A nanobody against an RNA-binding protein from Betaproteobacteria

The surface this nanobody covers is made of helix, strand and loop, with greasy side chains lying beside acidic and other polar ones. It belongs to an RNA-binding protein from Betaproteobacteria, or possibly one domain of it. All structures and binding effects here are computed rather than measured, and may be mistaken.

Target: MSPIPATPFALRGEHITLDALLKATGLAGSGGEAKMLIQDGQVQVNGSPETRRGRKLRAGDEVVLGTARVLLQAGPAA

Starting nanobody: QVQLQESGGGLVQAGGSLRLSCAASGSISSDYIWGWYRQAPGKQREFVAISLDGTTLSAGSVKGRFTISRDNAKNTVYLQMNSLEPEDTAVYYCNVRNILANYWGQGTQVTVSA

Predicted complex (target, then binder):
């Protein structure tokens, strides 16, 4: 399969937790949904399944859920 | 534009079943997440079930009782609700989303009497 282009996500600070990222991008509709997606192994971080909802994500990290790819980038003030 | 229309709600006695439908107008690609959410009076809207890329997930409070399914040919998602309890009383909302778009239906009332 061809790679799907990543959607950039600009951090406001140094990091965002994985569950917060899914909520902020709209890939999860609630915190409970984000938790279940992550704990069920549906979310990859940097090519590997990640089951910790509090995983800290920083600039350069890539998150995949289904066909959605998100690339974390430093924010303008970083 | 995508519009969502829920149907199938109503009044049912505890222990009963209902099947909710949500029909989408327009083209829905396979990368969309389909979901059901509910909101009881005085409570925040809560996750019920989602369908994601061949996988389904359900909230613990409805696991084993509610089943989400979808029919891509009809652009429709369903929620089969079995063993209903009074605590399931809420407005049920259909949702379709991906990273670029987020669509909500207007909701359908489900009332479960003791």
């Amino acid at each position: 399969m061809s790679p799907i282009p990543a959607t950039p996500f600009a951090l406001r600070g140094e990091h965002i937790t994985l569950d917060a990222l899914l909520k902020a991008t709209g890939l999860a509709g609630s915190g409970g949904e984000a938790k279940m997606l992550i704990q069920d192994g549906q979310v990859q971080v940097n090519g590997s399944p990640e089951t910790r909802r509090g995983r800290k994500l920083r600039a350069g990290d890539e998150v995949v859920l289904g066909t959605a790819r998100v690339l974390l980038q430093a924010g303008p003030a970083a | 534009q995508v519009q969502l229309q829920e149907s199938g709600g109503g009044l049912v006695q505890a222990g009963g079943s209902l099947r909710l439908s949500c029909a989408a107008s327009g083209s829905i690609s396979s990368d969309y997440i389909w979901g059901w959410y509910r909101q009881a009076p005085g409570k925040q809207r809560e996750f019920v079930a989602i369908s994601l890329d061949g996988t389904t997930l359900s909230a613990g409070s409805v696991k084993g009782r509610f089943t989400i399914s979808r029919d891509n040919a009809k652009n429709t998602v369903y929620l089969q609700m079995n063993s209903l309890e009074p605590e399931d009383t809420a407005v049920y909302y259909c949702n379709v989303r991906n990273i670029l778009a987020n669509y909500w239906g207007q909701g359908t009332q489900v009332t479960v009497s003791a």

Numbering runs sequentially along each chain, with no antibody scheme, and every mutation is in the binder. At the start, binder Arg97 in CDR3 forms a salt bridge with target Glu33 and a hydrogen bond to the target's Gly26 backbone. The binder's framework residues Tyr37 and Phe47 also meet that glutamate, while its CDR2 lies over target Met36, Leu37, Asp40, Gln42 and Leu65.

Q: Do L52G, S58D and A59G undermine what the starting design does well?

A: Yes, predicted binding is weaker, and the start is kept. In CDR2, Leu52 rests against target Leu65, while Ser58 and Ala59 graze target Met36. The variant cannot be placed reliably. Losing the leucine's greasy contact may matter, as may the flexibility of two new glycines.

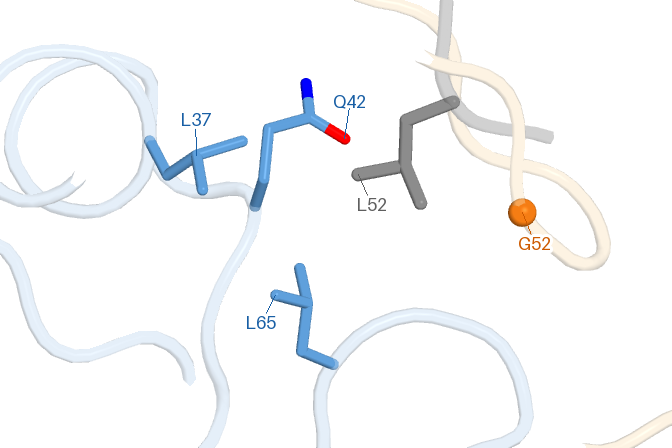
L52G near target Leu37, Gln42 and Leu65, with the old side chain gray, the new orange and target residues blue. In every panel, a dashed line is a polar contact in that particular model; the discussion ignores those that don't recur across predictions.

Q: How should the S30M, I99M, L100Y variant rank against the starting design?

A: Above it in predicted binding, so all three mutations carry forward. In CDR3, Ile99 meets only target Thr7, whereas the longer, flexible Met99 also reaches target Thr25, Leu27, Ala68 and Val70. Binder Tyr100 adds a hydrogen bond to that same Thr7, and position 30 in CDR1 has no lasting contact before or after. The CDR3 pair probably supplies the gain.

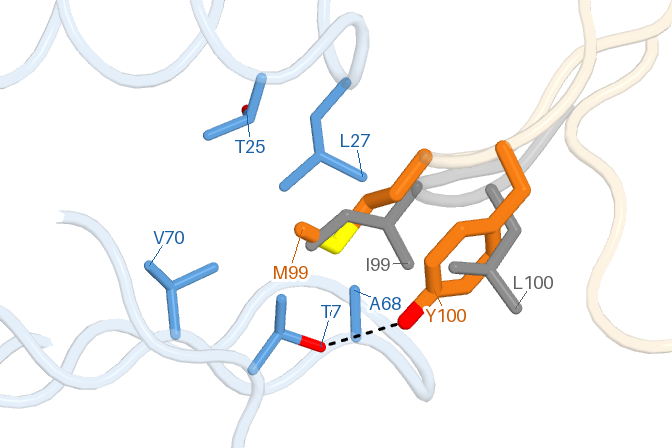
I99M and L100Y with target Thr7, Thr25, Leu27, Ala68 and Val70.

Q: What is the predicted effect of I33F and M99S on binding?

A: Strongly negative, and both are dropped. Binder Ile33 in CDR1 only brushes target Leu27, but Met99 covers a broad, largely nonpolar patch. No dependable complex emerges. Serine is probably too small and polar for that patch, and phenylalanine may crowd its own site.

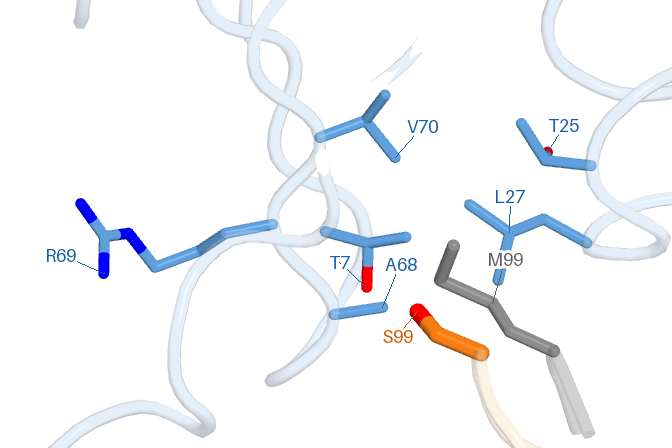
M99S with target Thr7, Thr25, Leu27, Ala68 and Val70.

Q: Might the D31T, T55V variant be expected to bind more poorly?

A: No, binding should be similar, and the best design so far stays. Binder position 31 skims target Thr67 either way, and Val55 leans on target Gln42 as the similarly shaped threonine does. Binder Met99 loses target Ala68, at no evident cost.

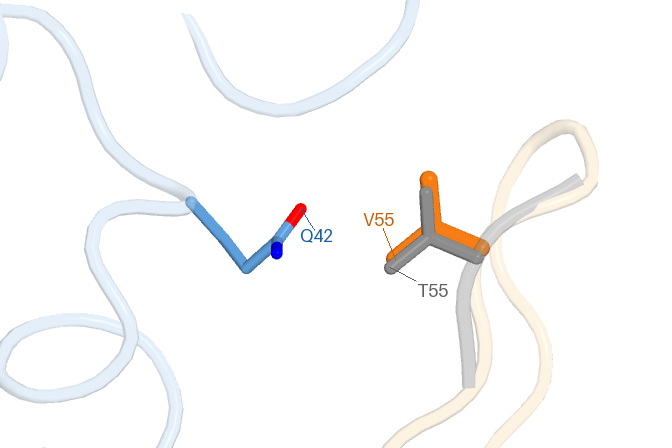
T55V beside target Gln42.

Q: Do I33V, D53G and T55V undermine the best design so far?

A: No, they are predicted to build on it, and are kept. Binder Val33 settles against target Leu27, Gly53 grazes target Thr67 as well as Gly66, and Val55 extends from target Gln42 to Leu65 and Gly66. Binder Met30 and Thr56 gain backbone hydrogen bonds with target Thr67 and Gln42 respectively, though binder Leu57 loses target Asp40 and Met99 loses target Leu27 and Ala68. T55V brought no gain in the previous trial, so the smaller residues at 33 and 53 may be letting the loops sit closer.

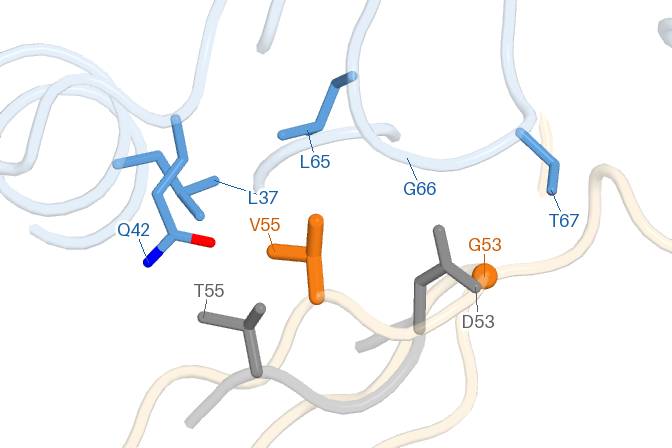
T55V and D53G with target Leu37, Gln42, Leu65, Gly66 and Thr67.

Q: Where should the W34M, S58Y, A101N variant rank?

A: Above the best design so far in modelled binding, and it takes over. None of the replaced residues holds a steady contact, and of the new ones only Tyr58 even brushes the target, at Met36. Binder Leu57 gains target Glu33, but the contacts leave the improvement mostly unexplained.

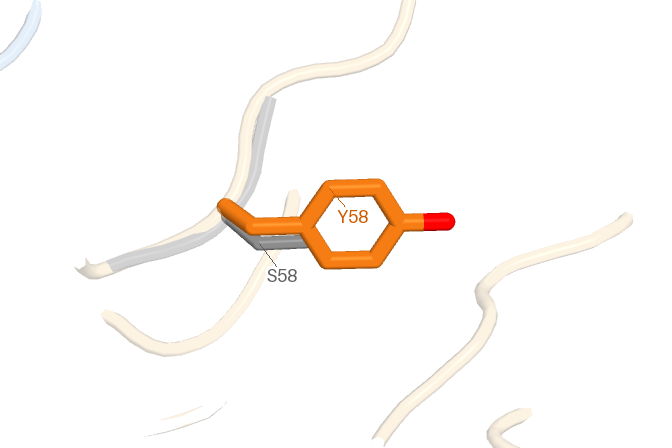
S58Y, with no target residue near enough to draw.

Q: What do D31N, L57H and N98S do to predicted binding?

A: They weaken it sharply and are discarded. Binder Leu57 lies along the helix bearing target Glu33, Met36 and Leu37, and histidine trades the glutamate contact for a hydrogen bond to target Asp40. Binder position 31 slips off target Ala68, and position 98 stays marginal. Binder Thr56 loses its hydrogen bond, and Tyr100 no longer rests against target Thr7. One new polar bond apparently cannot repay these losses.

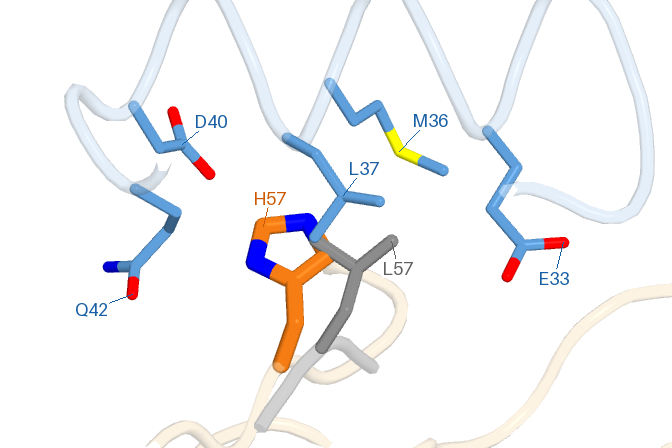
L57H with target Glu33, Met36, Leu37, Asp40 and Gln42.

Q: Might the D31T, Y58H variant bind more poorly?

A: No, it is expected to bind better, and both mutations are adopted. Binder Thr31 gives up the aspartate's contact with target Ala68 and only skims target Ile4 and Thr67, while His58 loses the tyrosine's faint touch on target Met36. These contacts do not explain the gain, and D31T also appeared in a neutral trial.

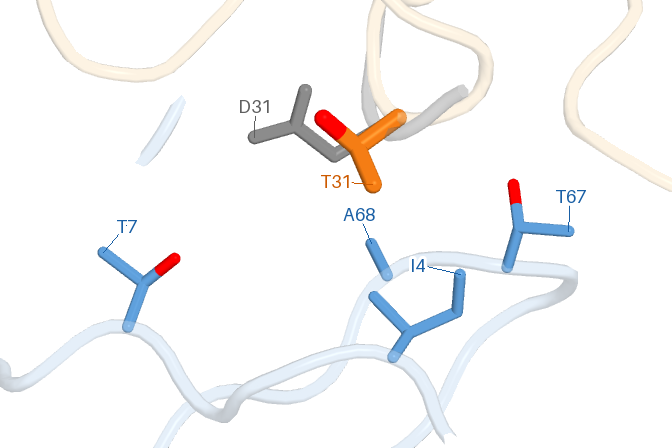
D31T near target Ile4, Thr7, Thr67 and Ala68.

Q: Do R97H and N98A undermine the best design so far?

A: Yes, severely in the prediction, so neither is kept. The variant finds no trustworthy position on the target. Binder Asn98 is a marginal contact, but Arg97 ties together target Glu33 and the Gly26 backbone. Histidine, shorter and mostly uncharged, probably cannot do both jobs.

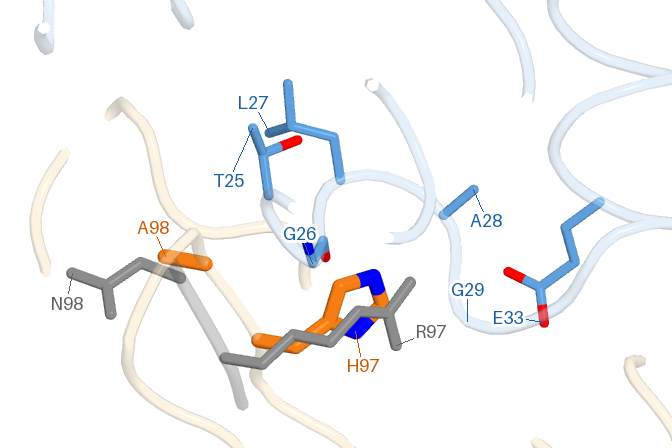
R97H and N98A with target Thr25, Gly26, Leu27 and Glu33.

Q: How should the L52I, M99V variant be ranked?

A: Far below the best design so far in predicted binding, and it is set aside. Binder Ile52 still meets target Leu65. Val99 keeps the packing and backbone hydrogen bond that methionine now makes with target Thr25, but loses target Thr7, and binder Thr56 loses its bond to target Gln42. Branching close to the backbone may suit these binder sites poorly.

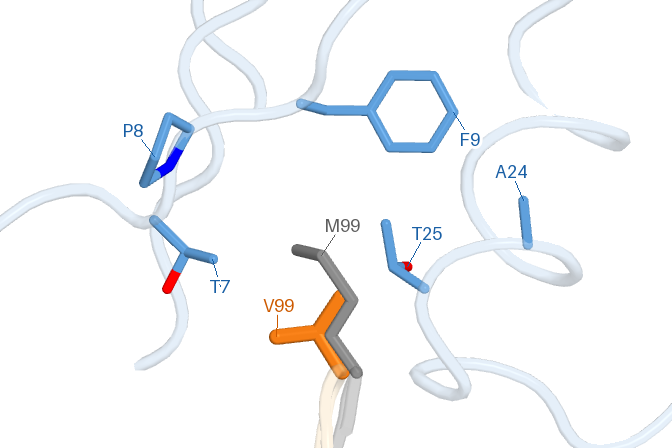
M99V with target Thr7, Pro8, Phe9, Ala24 and Thr25.

Q: What is the expected effect of I50M and V55L on binding?

A: Negative, so the best design so far stands. In CDR2, Met50 presses on target Leu37, where isoleucine lightly touches target Leu27, Glu33 and Leu37. Leu55 keeps valine's partners, but binder Leu57 loses target Glu33. The longer side chains may nudge the loop out of place.

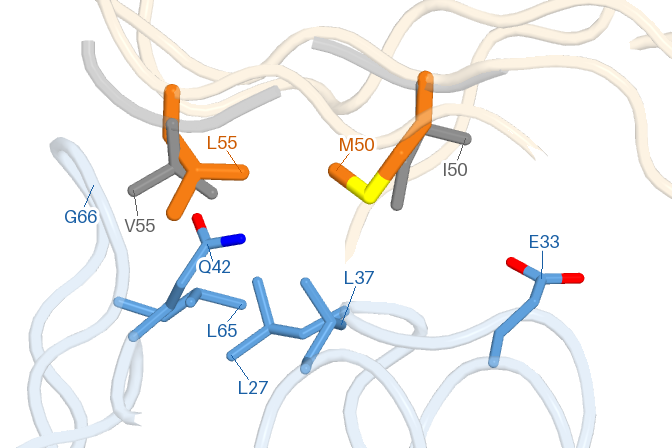
V55L and I50M with target Leu27, Glu33, Leu37, Gln42, Leu65 and Gly66.

Q: Might the V33K, M99I variant bind more poorly?

A: Yes, much poorer binding is expected, and it is dropped. Binder Lys33 keeps valine's contact with target Leu27, adding a salt bridge to target Glu33 and hydrogen bonds to the target's Gly26 and Leu27 backbone. Yet binder Tyr37 and Leu57 no longer press against the glutamate, and Thr56 and position 99 lose their backbone hydrogen bonds. Lysine may be crowding a site that binder Arg97 already serves.

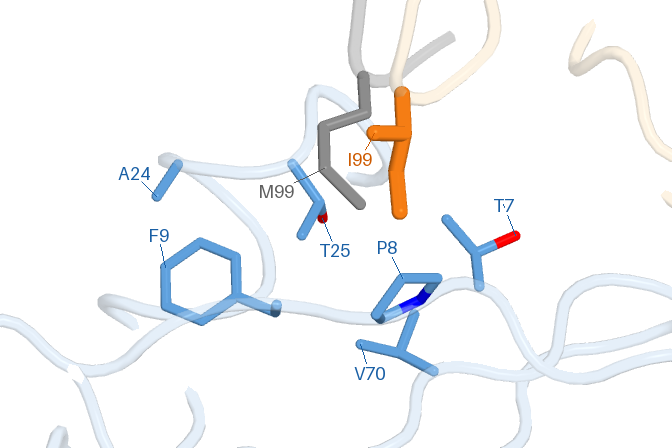
M99I with target Thr7, Phe9, Thr25 and Val70.

Q: Do M30S, T31D and M99I undermine the best design so far?

A: Yes, computed binding falls, and these returns to the starting residues are not kept. Binder Ser30 retains the backbone hydrogen bond to target Thr67 but loses methionine's packing there. Asp31 regains target Ala68, and Ile99 keeps methionine's contacts. The lost packing may contribute, though no mutation is isolated.

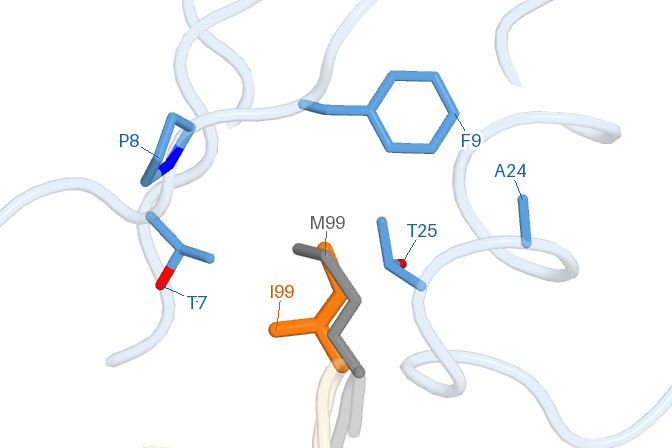
M99I with target Thr7, Pro8, Phe9, Ala24 and Thr25.

Q: Where should the G53S, L57V, R97L variant rank?

A: Far below the best design so far in the prediction, and it is discarded. Its placement is too uncertain to read contacts. Leucine cannot make binder Arg97's salt bridge, valine shortens the binder's reach toward the target helix, and serine adds bulk near target Thr67. The lost charge is a likely contributor.

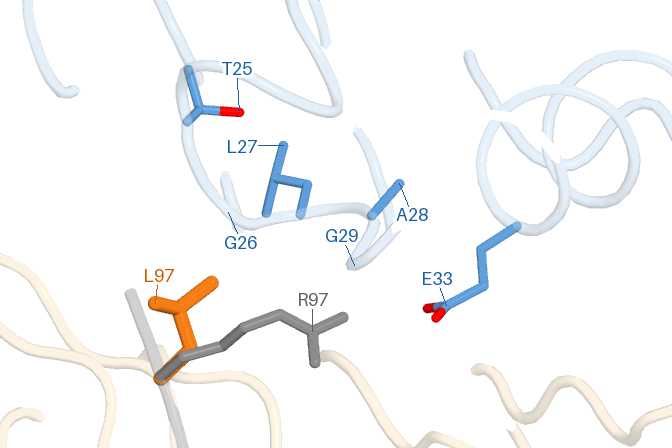
R97L, laid onto the earlier design's pose, with target Thr25, Gly26, Leu27 and Glu33.

Q: What is the predicted effect of T56Y, L57Y and Y100L?

A: Strongly negative, and none carries forward. No convincing bound arrangement appears. Two large rings may disturb binder Thr56's backbone bond to target Gln42 and the fit of Leu57 along the target helix, while position 100 loses the ring that rests against target Thr7.

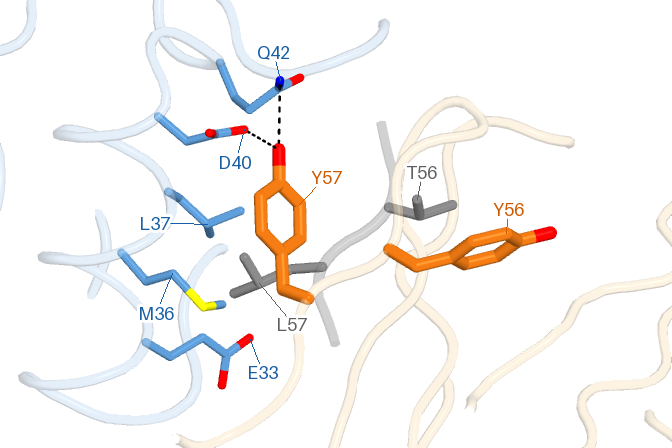
L57Y and T56Y with target Glu33, Met36, Leu37, Asp40 and Gln42.

Q: Might the L57A, R97Q, Y100S variant bind more poorly?

A: Yes, far poorer binding is expected, so it is dropped. The model cannot settle how it docks. Alanine and serine remove much of the binder surface facing target Met36, Leu37 and Thr7. Glutamine can donate hydrogen bonds but lacks the charge to pair with target Glu33. Any of these could hurt.

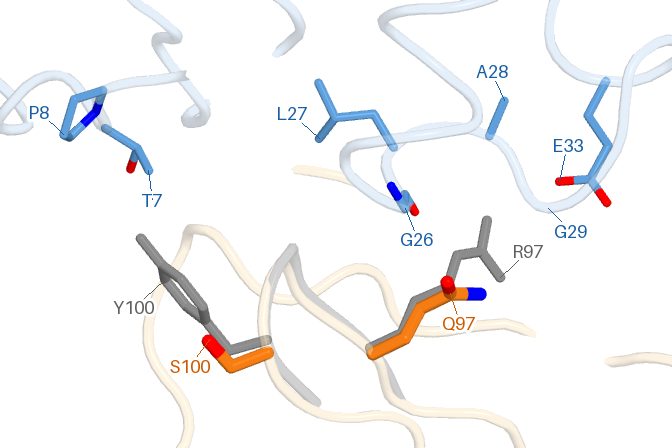
R97Q and Y100S, laid onto the earlier design's pose, with target Thr7, Gly26 and Glu33.

Q: Do I50H, L52R and V55N undermine the best design so far?

A: Yes, the predicted loss is large, and they are not kept. Three nonpolar CDR2 side chains near target Leu27, Leu37 and Leu65 become polar or charged, and no reliable binding mode remains. Burying such groups against leucines is probably costly.

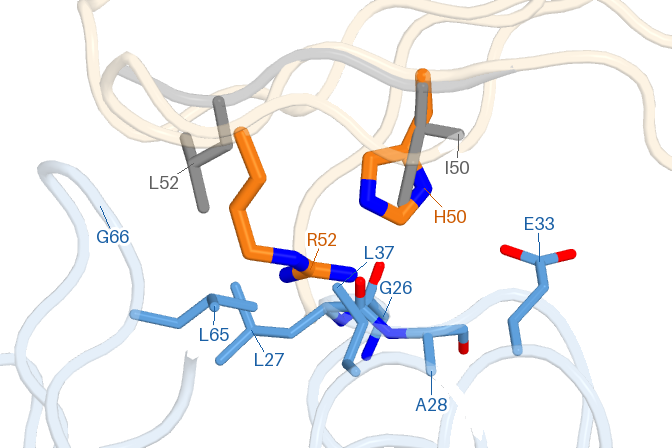
L52R and I50H, laid onto the earlier design's pose, with target Leu27, Glu33, Leu37 and Leu65.

The overall best is the design reached with D31T and Y58H, which also carries S30M, I33V, W34M, D53G, T55V, I99M, L100Y and A101N. It is predicted to bind far better than the start, with moderate confidence in its interface.

Final nanobody: QVQLQESGGGLVQAGGSLRLSCAASGSISMTYVMGWYRQAPGKQREFVAISLGGVTLHAGSVKGRFTISRDNAKNTVYLQMNSLEPEDTAVYYCNVRNMYNNYWGQGTQVTVSA

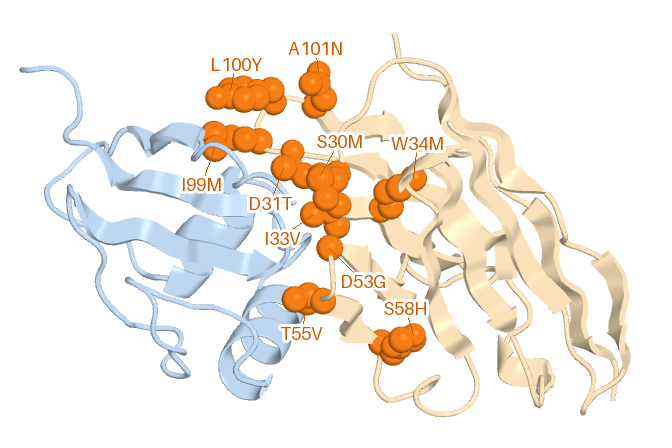
The final complex, target pale blue and binder pale orange, with side chains that differ from the start as orange spheres.

Mutations always came in groups, so each preference is an inference. The predictions favor a long, positive arginine at binder position 97, bridging target Glu33 and the Gly26 backbone, with the binder's Tyr37 and Phe47, never varied, around the same glutamate. They favor nonpolar CDR2 side chains of moderate size: Leu57 on the target's Met36 and Leu37, Leu52 on its Leu65, and Val55 across its Gln42, Leu65 and Gly66, with binder Ile50 and a small Gly53 nearby.

Elsewhere on the binder, they favor flexible Met99 against target Thr7 and Thr25, aromatic Tyr100 against target Thr7, compact Val33 against target Leu27, and Met30 against target Thr67. They disfavor replacing binder Arg97 or Leu57, shortening Met99, enlarging Val33 or making the greasy CDR2 face polar. They also disfavor new polar bonds bought at the cost of existing packing and of binder Thr56's backbone bond to target Gln42.